The target is a STAS/SEC14 domain-containing protein from Sphingomonas chungangi.

Target sequence: MIERVWDEETGIIYVSGLGEWTQADVDDHYSALRRMIGDLRREGKPIRVLSDISQATRQGYAREEHILTQMRRTFRAGDRVAMVTAGASDKAYVRSIVTGLDIAVFASKLPAEMWLLLDEVGAPPPSP

Starting nanobody, numbered sequentially rather than by an antibody scheme: QVQLVESGGGLVQAGGTLKLSCAASGSISNALAMAWYRQAPGKQRELVASISRDGRTIYADSVKGRFTISKDNAENTLYLRMNSLKPEDTAVYYCKAVRKEDGRIGYYWGQGTQVTVSS

Co-folded model of the target and the binder:
């Protein structure tokens, strides 16, 4: 099961992935996510995604390669994408899979959410 | 425009304690997040600690167990209590707030306060 929710208050798209996924689950998710992102881009809004996969199983090589293909088709430079895993072991595994993508991987949800909230990419600190 | 003003910096010997304050000109109760950053000479600015709207906190590994971030919504003030200070904590410390205003997200920085830790 994969769900997605736009949260206007935070400006974050929250994705929740539970258990094992079929190819149809993945395709339906990314089709809906691309529509949501498209609407936000037309409104001039930045794209910030928190994908919580901490309760997902490992999907296997073929499904993971398909997911990577979908990510490449969905995200652009300047988008901020955080993935949340169950812990340090899964963090290392997921990081190895997404190495070629501009995706941050976290072992818990709060650091990921704060990373998305606090980062105004390219903004310098105030200087004297 | 919301203003953030840091205070409480200064010179302290290694092992000492300081408490930084960041006074906001507007309400912080609805801030989505607030944080302390620091920048040492010749280095990039780094996150030190952050606090969410509901009071949950995160610390950089280098300061865990020594620093405590907190806020007082009634006083519109963010704090950083720094214990067991080390020379490597020497930096300018900056306050940051993230607020939702009129359907937009605003990012606000203070001008910074110097912390110097002597060996």
């Amino acid at each position: 099961m994969i769900e997605r929710v736009w949260d206007e208050e935070t400006g974050i798209i929250y994705v929740s992935g539970l258990g094992e996924w079929t190819q149809a689950d993945v395709d339906d998710h990314y089709s809906a996510l691309r529509r949501m992102i498209g609407d936000l881009r037309r409104e001039g809004k930045p794209i910030r995604v928190l994908s919580d996969i901490s309760q997902a199983t490992r999907q296997g090589y073929a499904r993971e390669e398909h997911i990577l293909t979908q990510m490449r088709r969905t995200f652009r430079a300047g988008d901020r994408v955080a993935m949340v895993t169950a812990g340090a072991s899964d963090k290392a595994y997921v990081r190895s899979i997404v190495t070629g993508l501009d995706i941050a991987v976290f072992a818990s949800k709060l650091p990921a959410e704060m990373w998305l909230l606090l980062d105004e990419v390219g903004a310098p600190p105030p200087s004297p | 425009q919301v203003q953030l003003v840091e205070s409480g910096g200064g010179l302290v010997q290694a092992g000492g304690t300081l408490k930084l304050s960041c006074a906001a000109s507007g309400s912080i109760s609805n801030a989505l997040a607030m944080a302390w950053y620091r920048q040492a000479p010749g280095k990039q600015r780094e996150l030190v600690a952050s606090i969410s709207r509901d009071g949950r906190t995160i610390y950089a590994d280098s300061v865990k167990g020594r620093f405590t971030i907190s806020k007082d919504n009634a006083e519109n003030t963010l704090y950083l209590r720094m214990n067991s200070l080390k020379p490597e904590d020497t930096a300018v410390y900056y306050c940051k707030a993230v607020r939702k205003e009129d359907g937009r997200i605003g990012y606000y920085w203070g001008q910074g306060t110097q912390v110097t830790v002597s060996s």

All structures and outcomes described here are computed predictions, and none comes from an experiment.

## Candidate 1

A35Q+S50A+I58L+V98P is expected to be a much weaker binder than the starting design. In the starting nanobody, Ala35 (CDR1) and Val98 (CDR3) pack against target Leu118, Ile58 (CDR2) covers target Leu110, Pro111 and Met114, and Ser50 (CDR2) only grazes this surface. The candidate has no reliable pose. Glutamine may crowd the nonpolar patch and proline may distort CDR3, but their effects cannot be separated.

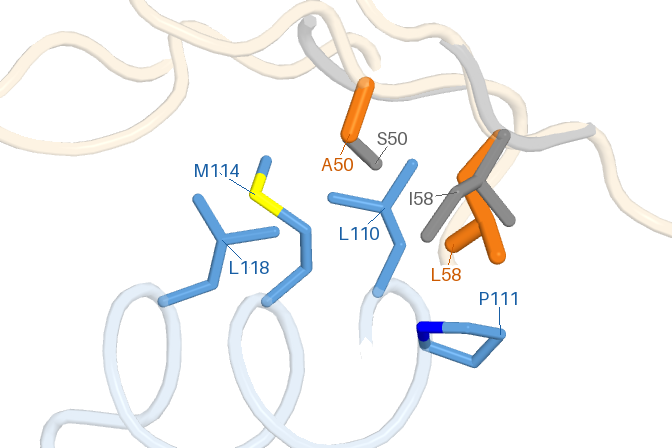
I58L and S50A overlaid on the earlier pose near target Leu110, Pro111, Met114 and Leu118, with old side chains gray, new ones orange and target residues blue. Each close-up shows one of several predicted models, with close polar atoms joined by dashes; the description keeps to bonds found in a majority of the models.

## Candidate 2

With L32W+T57S+K100R+Y107M, the modelled interface deteriorates sharply. Binder Leu32 (CDR1) originally rests on target Leu117, and Thr57 (CDR2) is peripheral. In CDR3, Lys100 hydrogen-bonds to the target's Glu8 backbone and Tyr107 to its Arg48. No binding mode is confidently predicted, perhaps because tryptophan needs more room than position 32 offers.

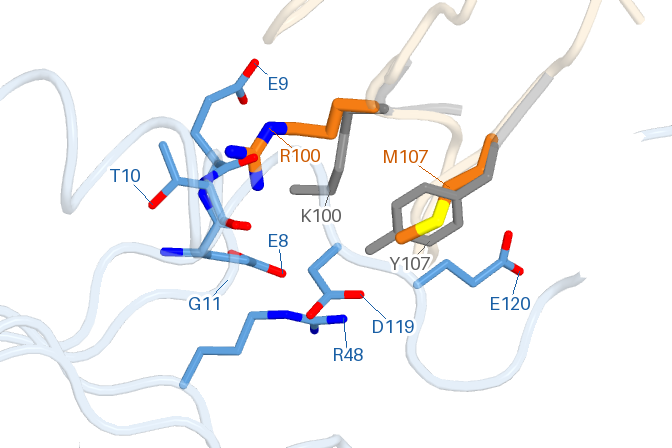
K100R and Y107M overlaid on the earlier pose near target Glu8, Glu9, Arg48 and Glu120.

## Candidate 3

R56D+I58D+K100R is far inferior by the score. Binder Arg56 and Ile58, both in CDR2, pack on target Leu110, with Ile58 also reaching Pro111 and Met114. Aspartate is costly to bury against such nonpolar residues, which may explain the lack of a dependable pose better than the charge-preserving mutation at 100.

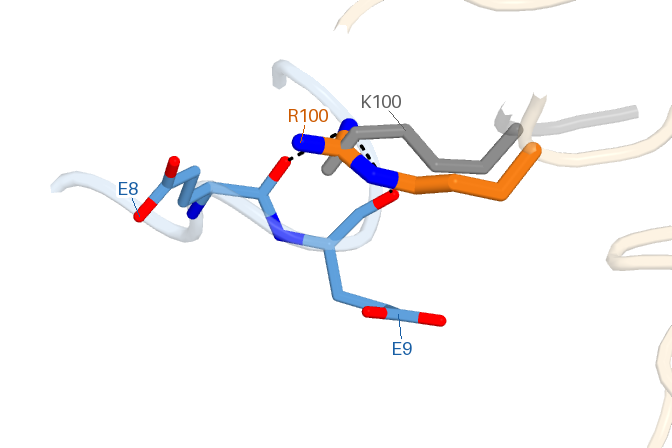
K100R beside target Glu8 and Glu9.

## Candidate 4

A35F alone is predicted to diminish binding greatly. The methyl group of binder Ala35 sits against target Leu118, and with phenylalanine there the nanobody cannot be placed with confidence. Both residues are hydrophobic, so size is the likely problem. The starting sequence remains the working design.

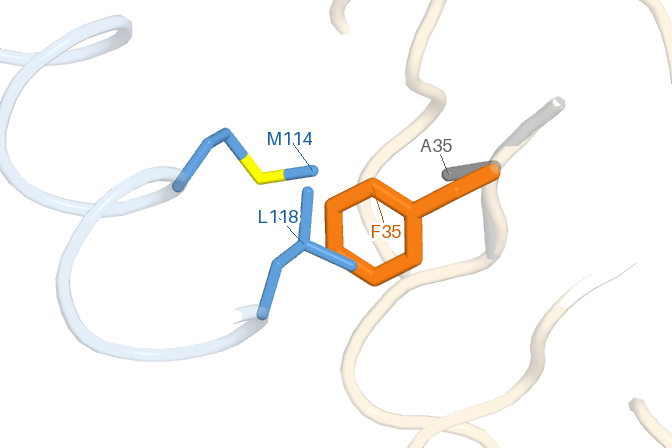
A35F overlaid on the earlier pose near target Met114 and Leu118.

## Candidate 5

With Y107H, the modelled interaction gets stronger. Binder Tyr107 hydrogen-bonds to target Arg48, whereas His107 packs against target Glu120. Elsewhere, binder Ala33 gains contact with target Leu117, and binder Lys100 forms a salt bridge to target Glu9. The smaller ring may let the loops settle more favorably, outweighing the lost hydrogen bond. Y107H enters the working design.

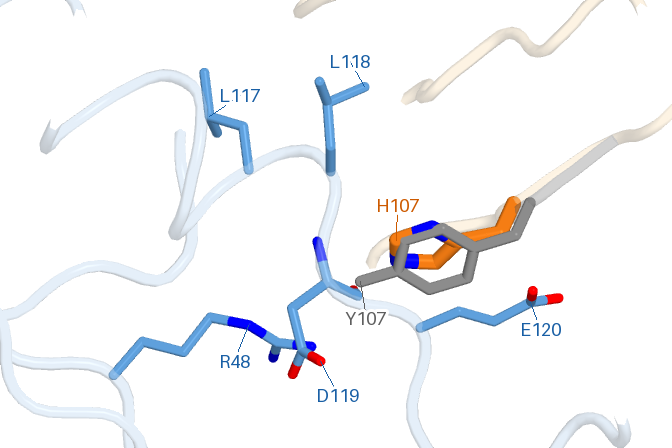
Y107H with target Arg48, Leu117, Leu118, Asp119 and Glu120.

## Candidate 6

R104K leaves predicted binding essentially unchanged. Neither arginine nor lysine at this CDR3 position holds a steady contact with the target, and the charge is conserved. The salt bridge from binder Lys100 to target Glu9 disappears at no evident cost. The mutation is not retained.

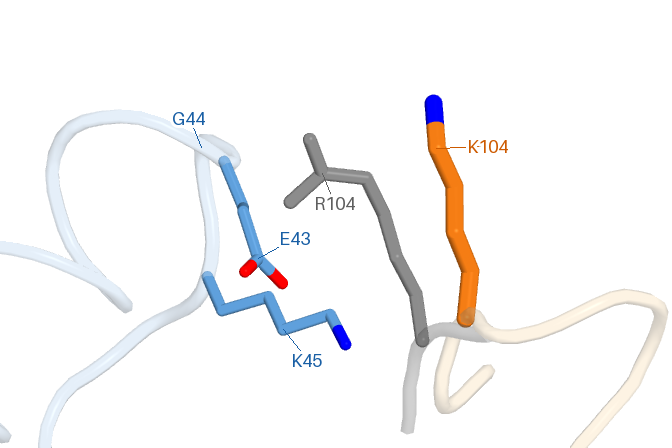
R104K near target Glu43, Gly44 and Lys45.

## Candidate 7

L32Y+S50R+I51A is expected to be a far weaker binder. In the working design, Leu32 packs on target Glu9 and Leu117, while Ser50 and Ile51 of CDR2 only brush target Met114. The model finds no convincing pose. Tyrosine may be too bulky, arginine brings a long charged chain toward a nonpolar surface, and alanine may weaken the nanobody's own packing.

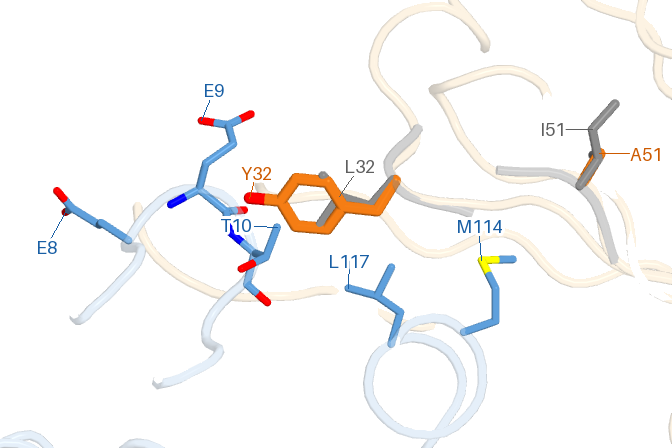
L32Y and I51A overlaid on the earlier pose near target Glu9, Thr10, Met114 and Leu117.

## Candidate 8

For I58D+I105T+H107S, the modelled interface deteriorates severely, leaving no trustworthy pose. The mutations replace binder Ile58 on the target's Leu110 patch, His107 against target Glu120, and Ile105 (CDR3), which skims target Glu9 to Gly11. Aspartate at 58 recurs from candidate 3 and is again a plausible cause, though it is not isolated.

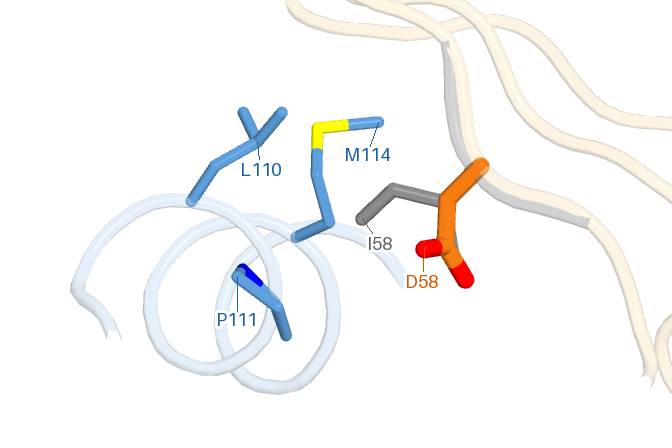
I58D overlaid on the earlier pose near target Leu110, Pro111 and Met114.

## Candidate 9

I58V+K100R+I105Y is predicted to boost binding. Where binder Ile105 makes only glancing contact, Tyr105 hydrogen-bonds to the backbone of target Thr10 and Gly11 and packs on Thr10, Pro46 and Arg48. Its ring and hydroxyl appear well suited to this partly polar surface. Binder Arg100 keeps the hydrogen bond to the target's Glu8 backbone, shifts the salt bridge from Glu9 to Glu8, and packs on Thr10.

Binder Val58 holds target Leu110 and Pro111 but gives up Met114, as does binder Ser52, while binder Arg56 gains a salt bridge to target Glu113. Tyr105 shows the clearest structural gain, but credit belongs to the set, and all three mutations are carried forward.

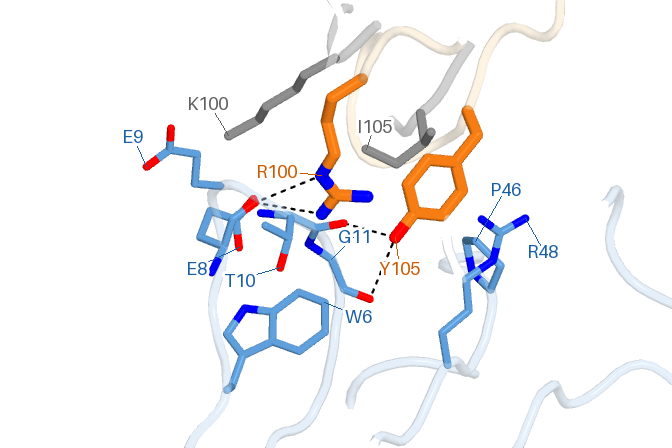
K100R and I105Y with target Glu8, Thr10, Gly11, Pro46 and Arg48.

## Candidate 10

A33V+R100W+R104Q is about level with the working design by the score. Binder Val33 (CDR1) touches target Met114, Leu117 and Leu118 as alanine does, and Gln104 keeps the hydrogen bond that Arg104 now makes to the target's Gly44 backbone. Binder Trp100 preserves the Glu8 backbone bond and spreads over target Trp6, Glu9, Thr10, Gly11 and Pro46. This wider packing may merely offset the lost salt bridge. The set is not adopted.

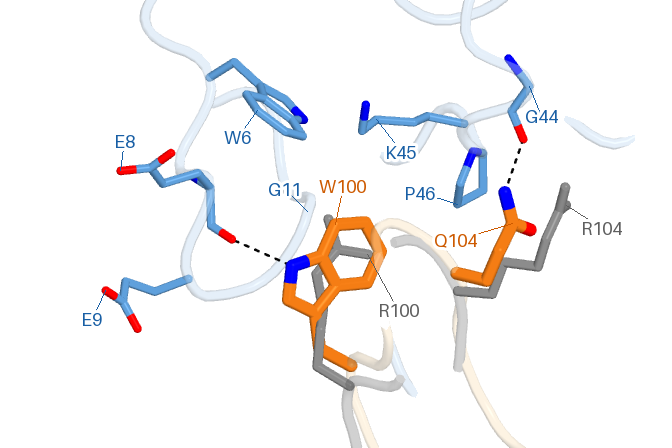
R100W and R104Q with target Trp6, Glu8, Glu9, Gly44 and Pro46.

## Candidate 11

With L32Y+S50V+R104K, the modelled interaction gets much weaker and the pose becomes uncertain. Binder Leu32 normally lies against target Thr10 and Leu117, Ser50 borders target Met114 and Leu118, and Arg104 bonds to the target's Gly44 backbone. R104K is neutral in an earlier background, so suspicion falls more on the added bulk at 32 or 50.

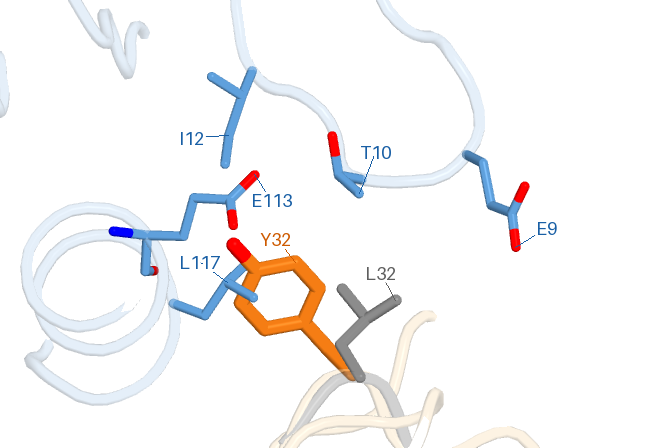
L32Y overlaid on the earlier pose near target Glu9, Thr10 and Leu117.

## Candidate 12

L32V+A35F+S52L+R53K is predicted to diminish binding heavily, with no credible pose. The mutations alter the binder's CDR1 contacts with target Thr10, Leu117 and Leu118, enlarge Ser52 (CDR2) beside target Met114, and replace Arg53 (CDR2), which pairs with target Glu9. Candidate 4 suggests that A35F could account for the loss, so little is learned about the others.

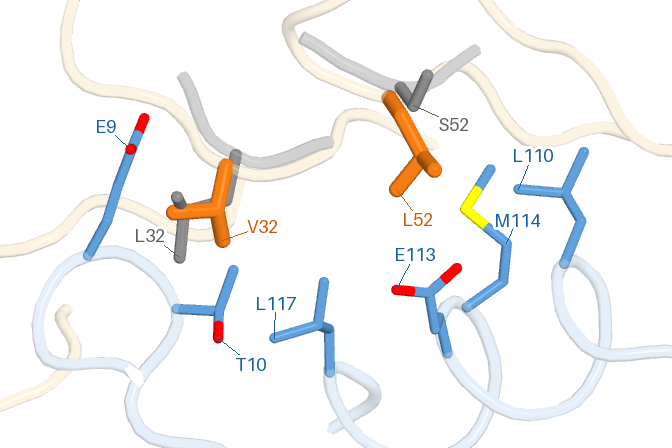
L32V and S52L overlaid near target Thr10, Met114 and Leu117.

## Candidate 13

N30S+R56G+R100W+R104Q is expected to be a stronger binder. Binder Trp100 again trades a salt bridge for broad packing from target Trp6 to Pro46, and Gln104 maintains the bond to the target's Gly44 backbone. Binder Ser52 regains target Met114, and Tyr105 extends to target Leu117. Position 30 (CDR1) has no steady contact before or after, while Gly56 loses the salt bridge to target Glu113 and most contact with Leu110.

Candidate 10 shares both CDR3 mutations without a gain, so the difference presumably involves N30S, R56G or keeping Ala33, and the contacts do not explain it. All four mutations join the working design.

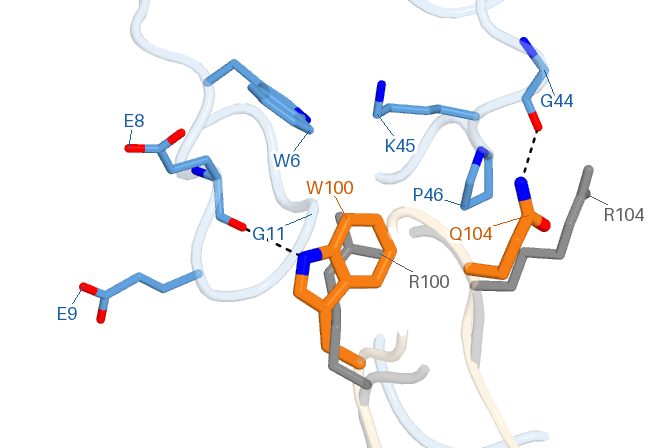
R100W and R104Q beside target Trp6, Glu8, Gly11, Gly44 and Pro46.

## Candidate 14

A33G+G103E+Y105R is markedly inferior by the score. Binder Gly33 loses alanine's packing on target Leu117 and Leu118 and only grazes Met114. Glu103 (CDR3) finds no steady partner, where glycine lies lightly against target Lys45 and Pro46. Binder Arg105 bonds to the backbone of target Thr10 and Leu116, but loses the ring's packing on Pro46 and brings positive charge near target Arg48. Binder Trp100 also leaves target Trp6 and Pro46. Reduced packing and charge repulsion probably outweigh new contacts from binder His107 and Trp109 to target Glu120.

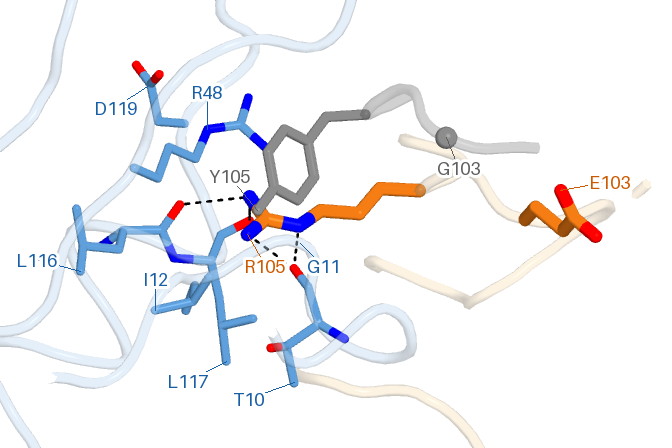
Y105R and G103E with target Thr10, Gly11, Arg48, Leu116 and Leu117.

## Candidate 15

Under R53H+V98F+Q104T+Y105T, the modelled interface deteriorates drastically, and no pose is well supported. Binder Arg53 is by now marginal, but Val98 packs on target Leu118 and Gln104 bonds to the target's Gly44 backbone. Phenylalanine may overfill position 98, and threonine is probably too short to reproduce the contacts of binder Tyr105.

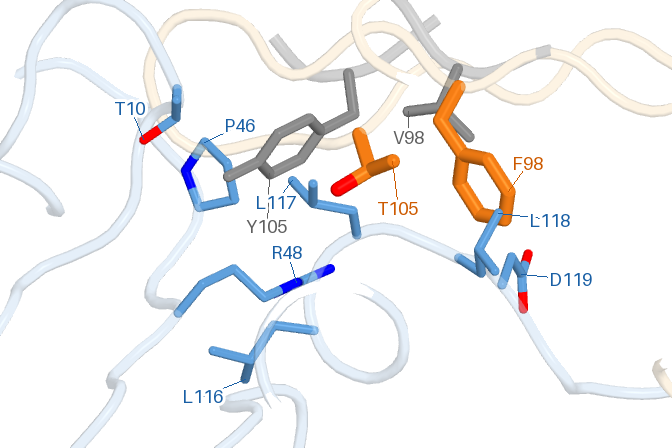
Y105T and V98F overlaid on the earlier pose near target Thr10, Pro46, Arg48 and Leu118.

## Candidate 16

A33Y+T57F+Y105W is expected to be a much weaker binder, without a dependable pose. Binder Ala33 fits against target Met114, Leu117 and Leu118, likely leaving little room for a ring, and Thr57 only skirts target Leu110. Tryptophan at 105 stays aromatic but is larger than tyrosine and lacks its hydroxyl. Any of these enlargements could contribute.

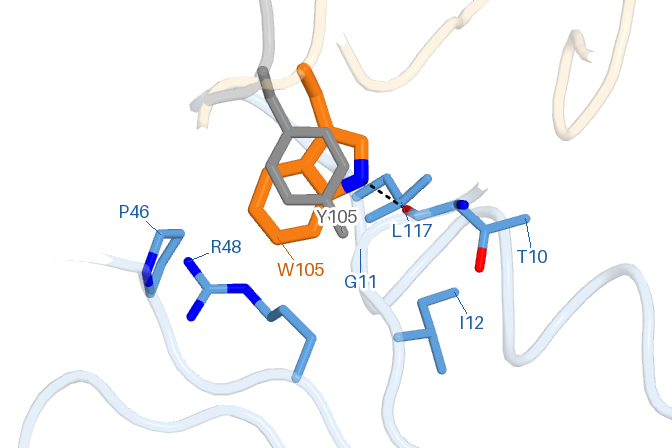
Y105W with target Thr10, Gly11, Pro46, Arg48 and Leu117.

## Candidate 17

With K96R+V98W+G103D+Y105L, the modelled interaction gets far weaker, and the nanobody's placement is unresolved. Among these CDR3 positions, Lys96 and Gly103 have only slight contact with the target. Likelier causes are tryptophan crowding target Leu118 and leucine being unable to make tyrosine's hydrogen bonds to target Thr10 and Gly11.

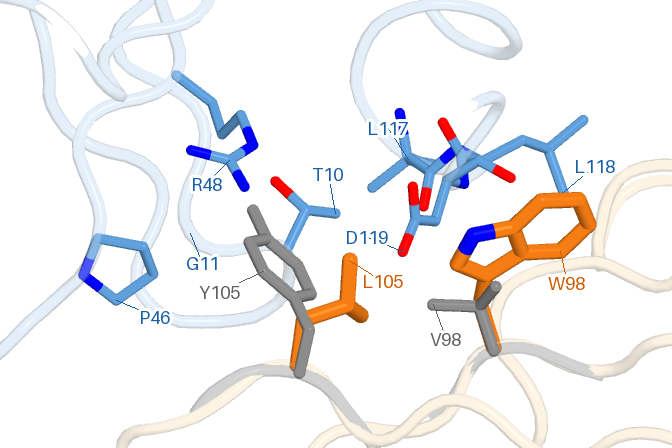
Y105L and V98W overlaid on the earlier pose near target Thr10, Gly11, Pro46 and Leu118.

## Final design and target preferences

Candidate 13 is the best design overall, carrying N30S+R56G+I58V+K100W+R104Q+I105Y+Y107H relative to the start. It is far superior to the starting nanobody by the score, and its interface is confidently predicted.

Final sequence: QVQLVESGGGLVQAGGTLKLSCAASGSISSALAMAWYRQAPGKQRELVASISRDGGTVYADSVKGRFTISKDNAENTLYLRMNSLKPEDTAVYYCKAVRWEDGQYGHYWGQGTQVTVSS

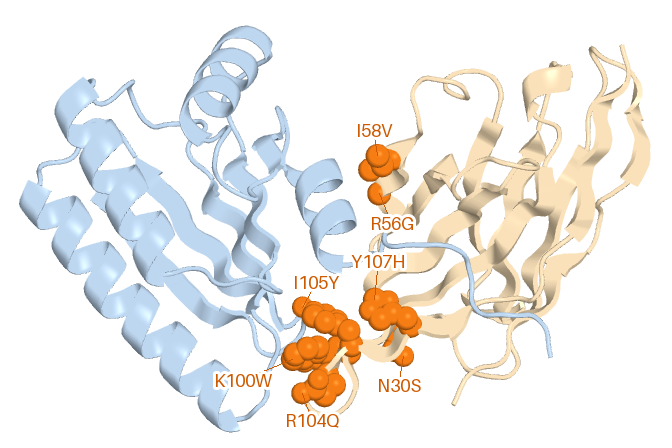
The whole final complex, with the target pale blue, the binder pale orange and side chains that differ from the start as orange spheres.

The predictions favor compact, mostly nonpolar side chains against the target's helical patch of Leu110, Pro111, Met114 and Leu117 and the adjoining Leu118. Binder Leu32, Ala33, Ala35, Ser52, Val58, Val98 and framework Leu47 cover this surface.

Larger rings are favored on the neighboring target surface around Trp6, Glu8 to Gly11 and Pro46. There, binder Trp100 and Tyr105 combine packing with hydrogen bonds to the target backbone, although arginine also serves at 100. Binder Gln104 and framework Tyr37 add bonds to the backbone of target Gly44 and Asp119, respectively, and histidine, which ends up against Asp119, is preferred to tyrosine at 107. Individual salt bridges appear dispensable.

The clearest thing to avoid is bulk at binder position 35. On evidence from combined mutations only, the predictions also disfavor aromatic residues at 32, 33 and 98, aspartate at 58, and replacing Tyr105, including with a positive charge next to target Arg48.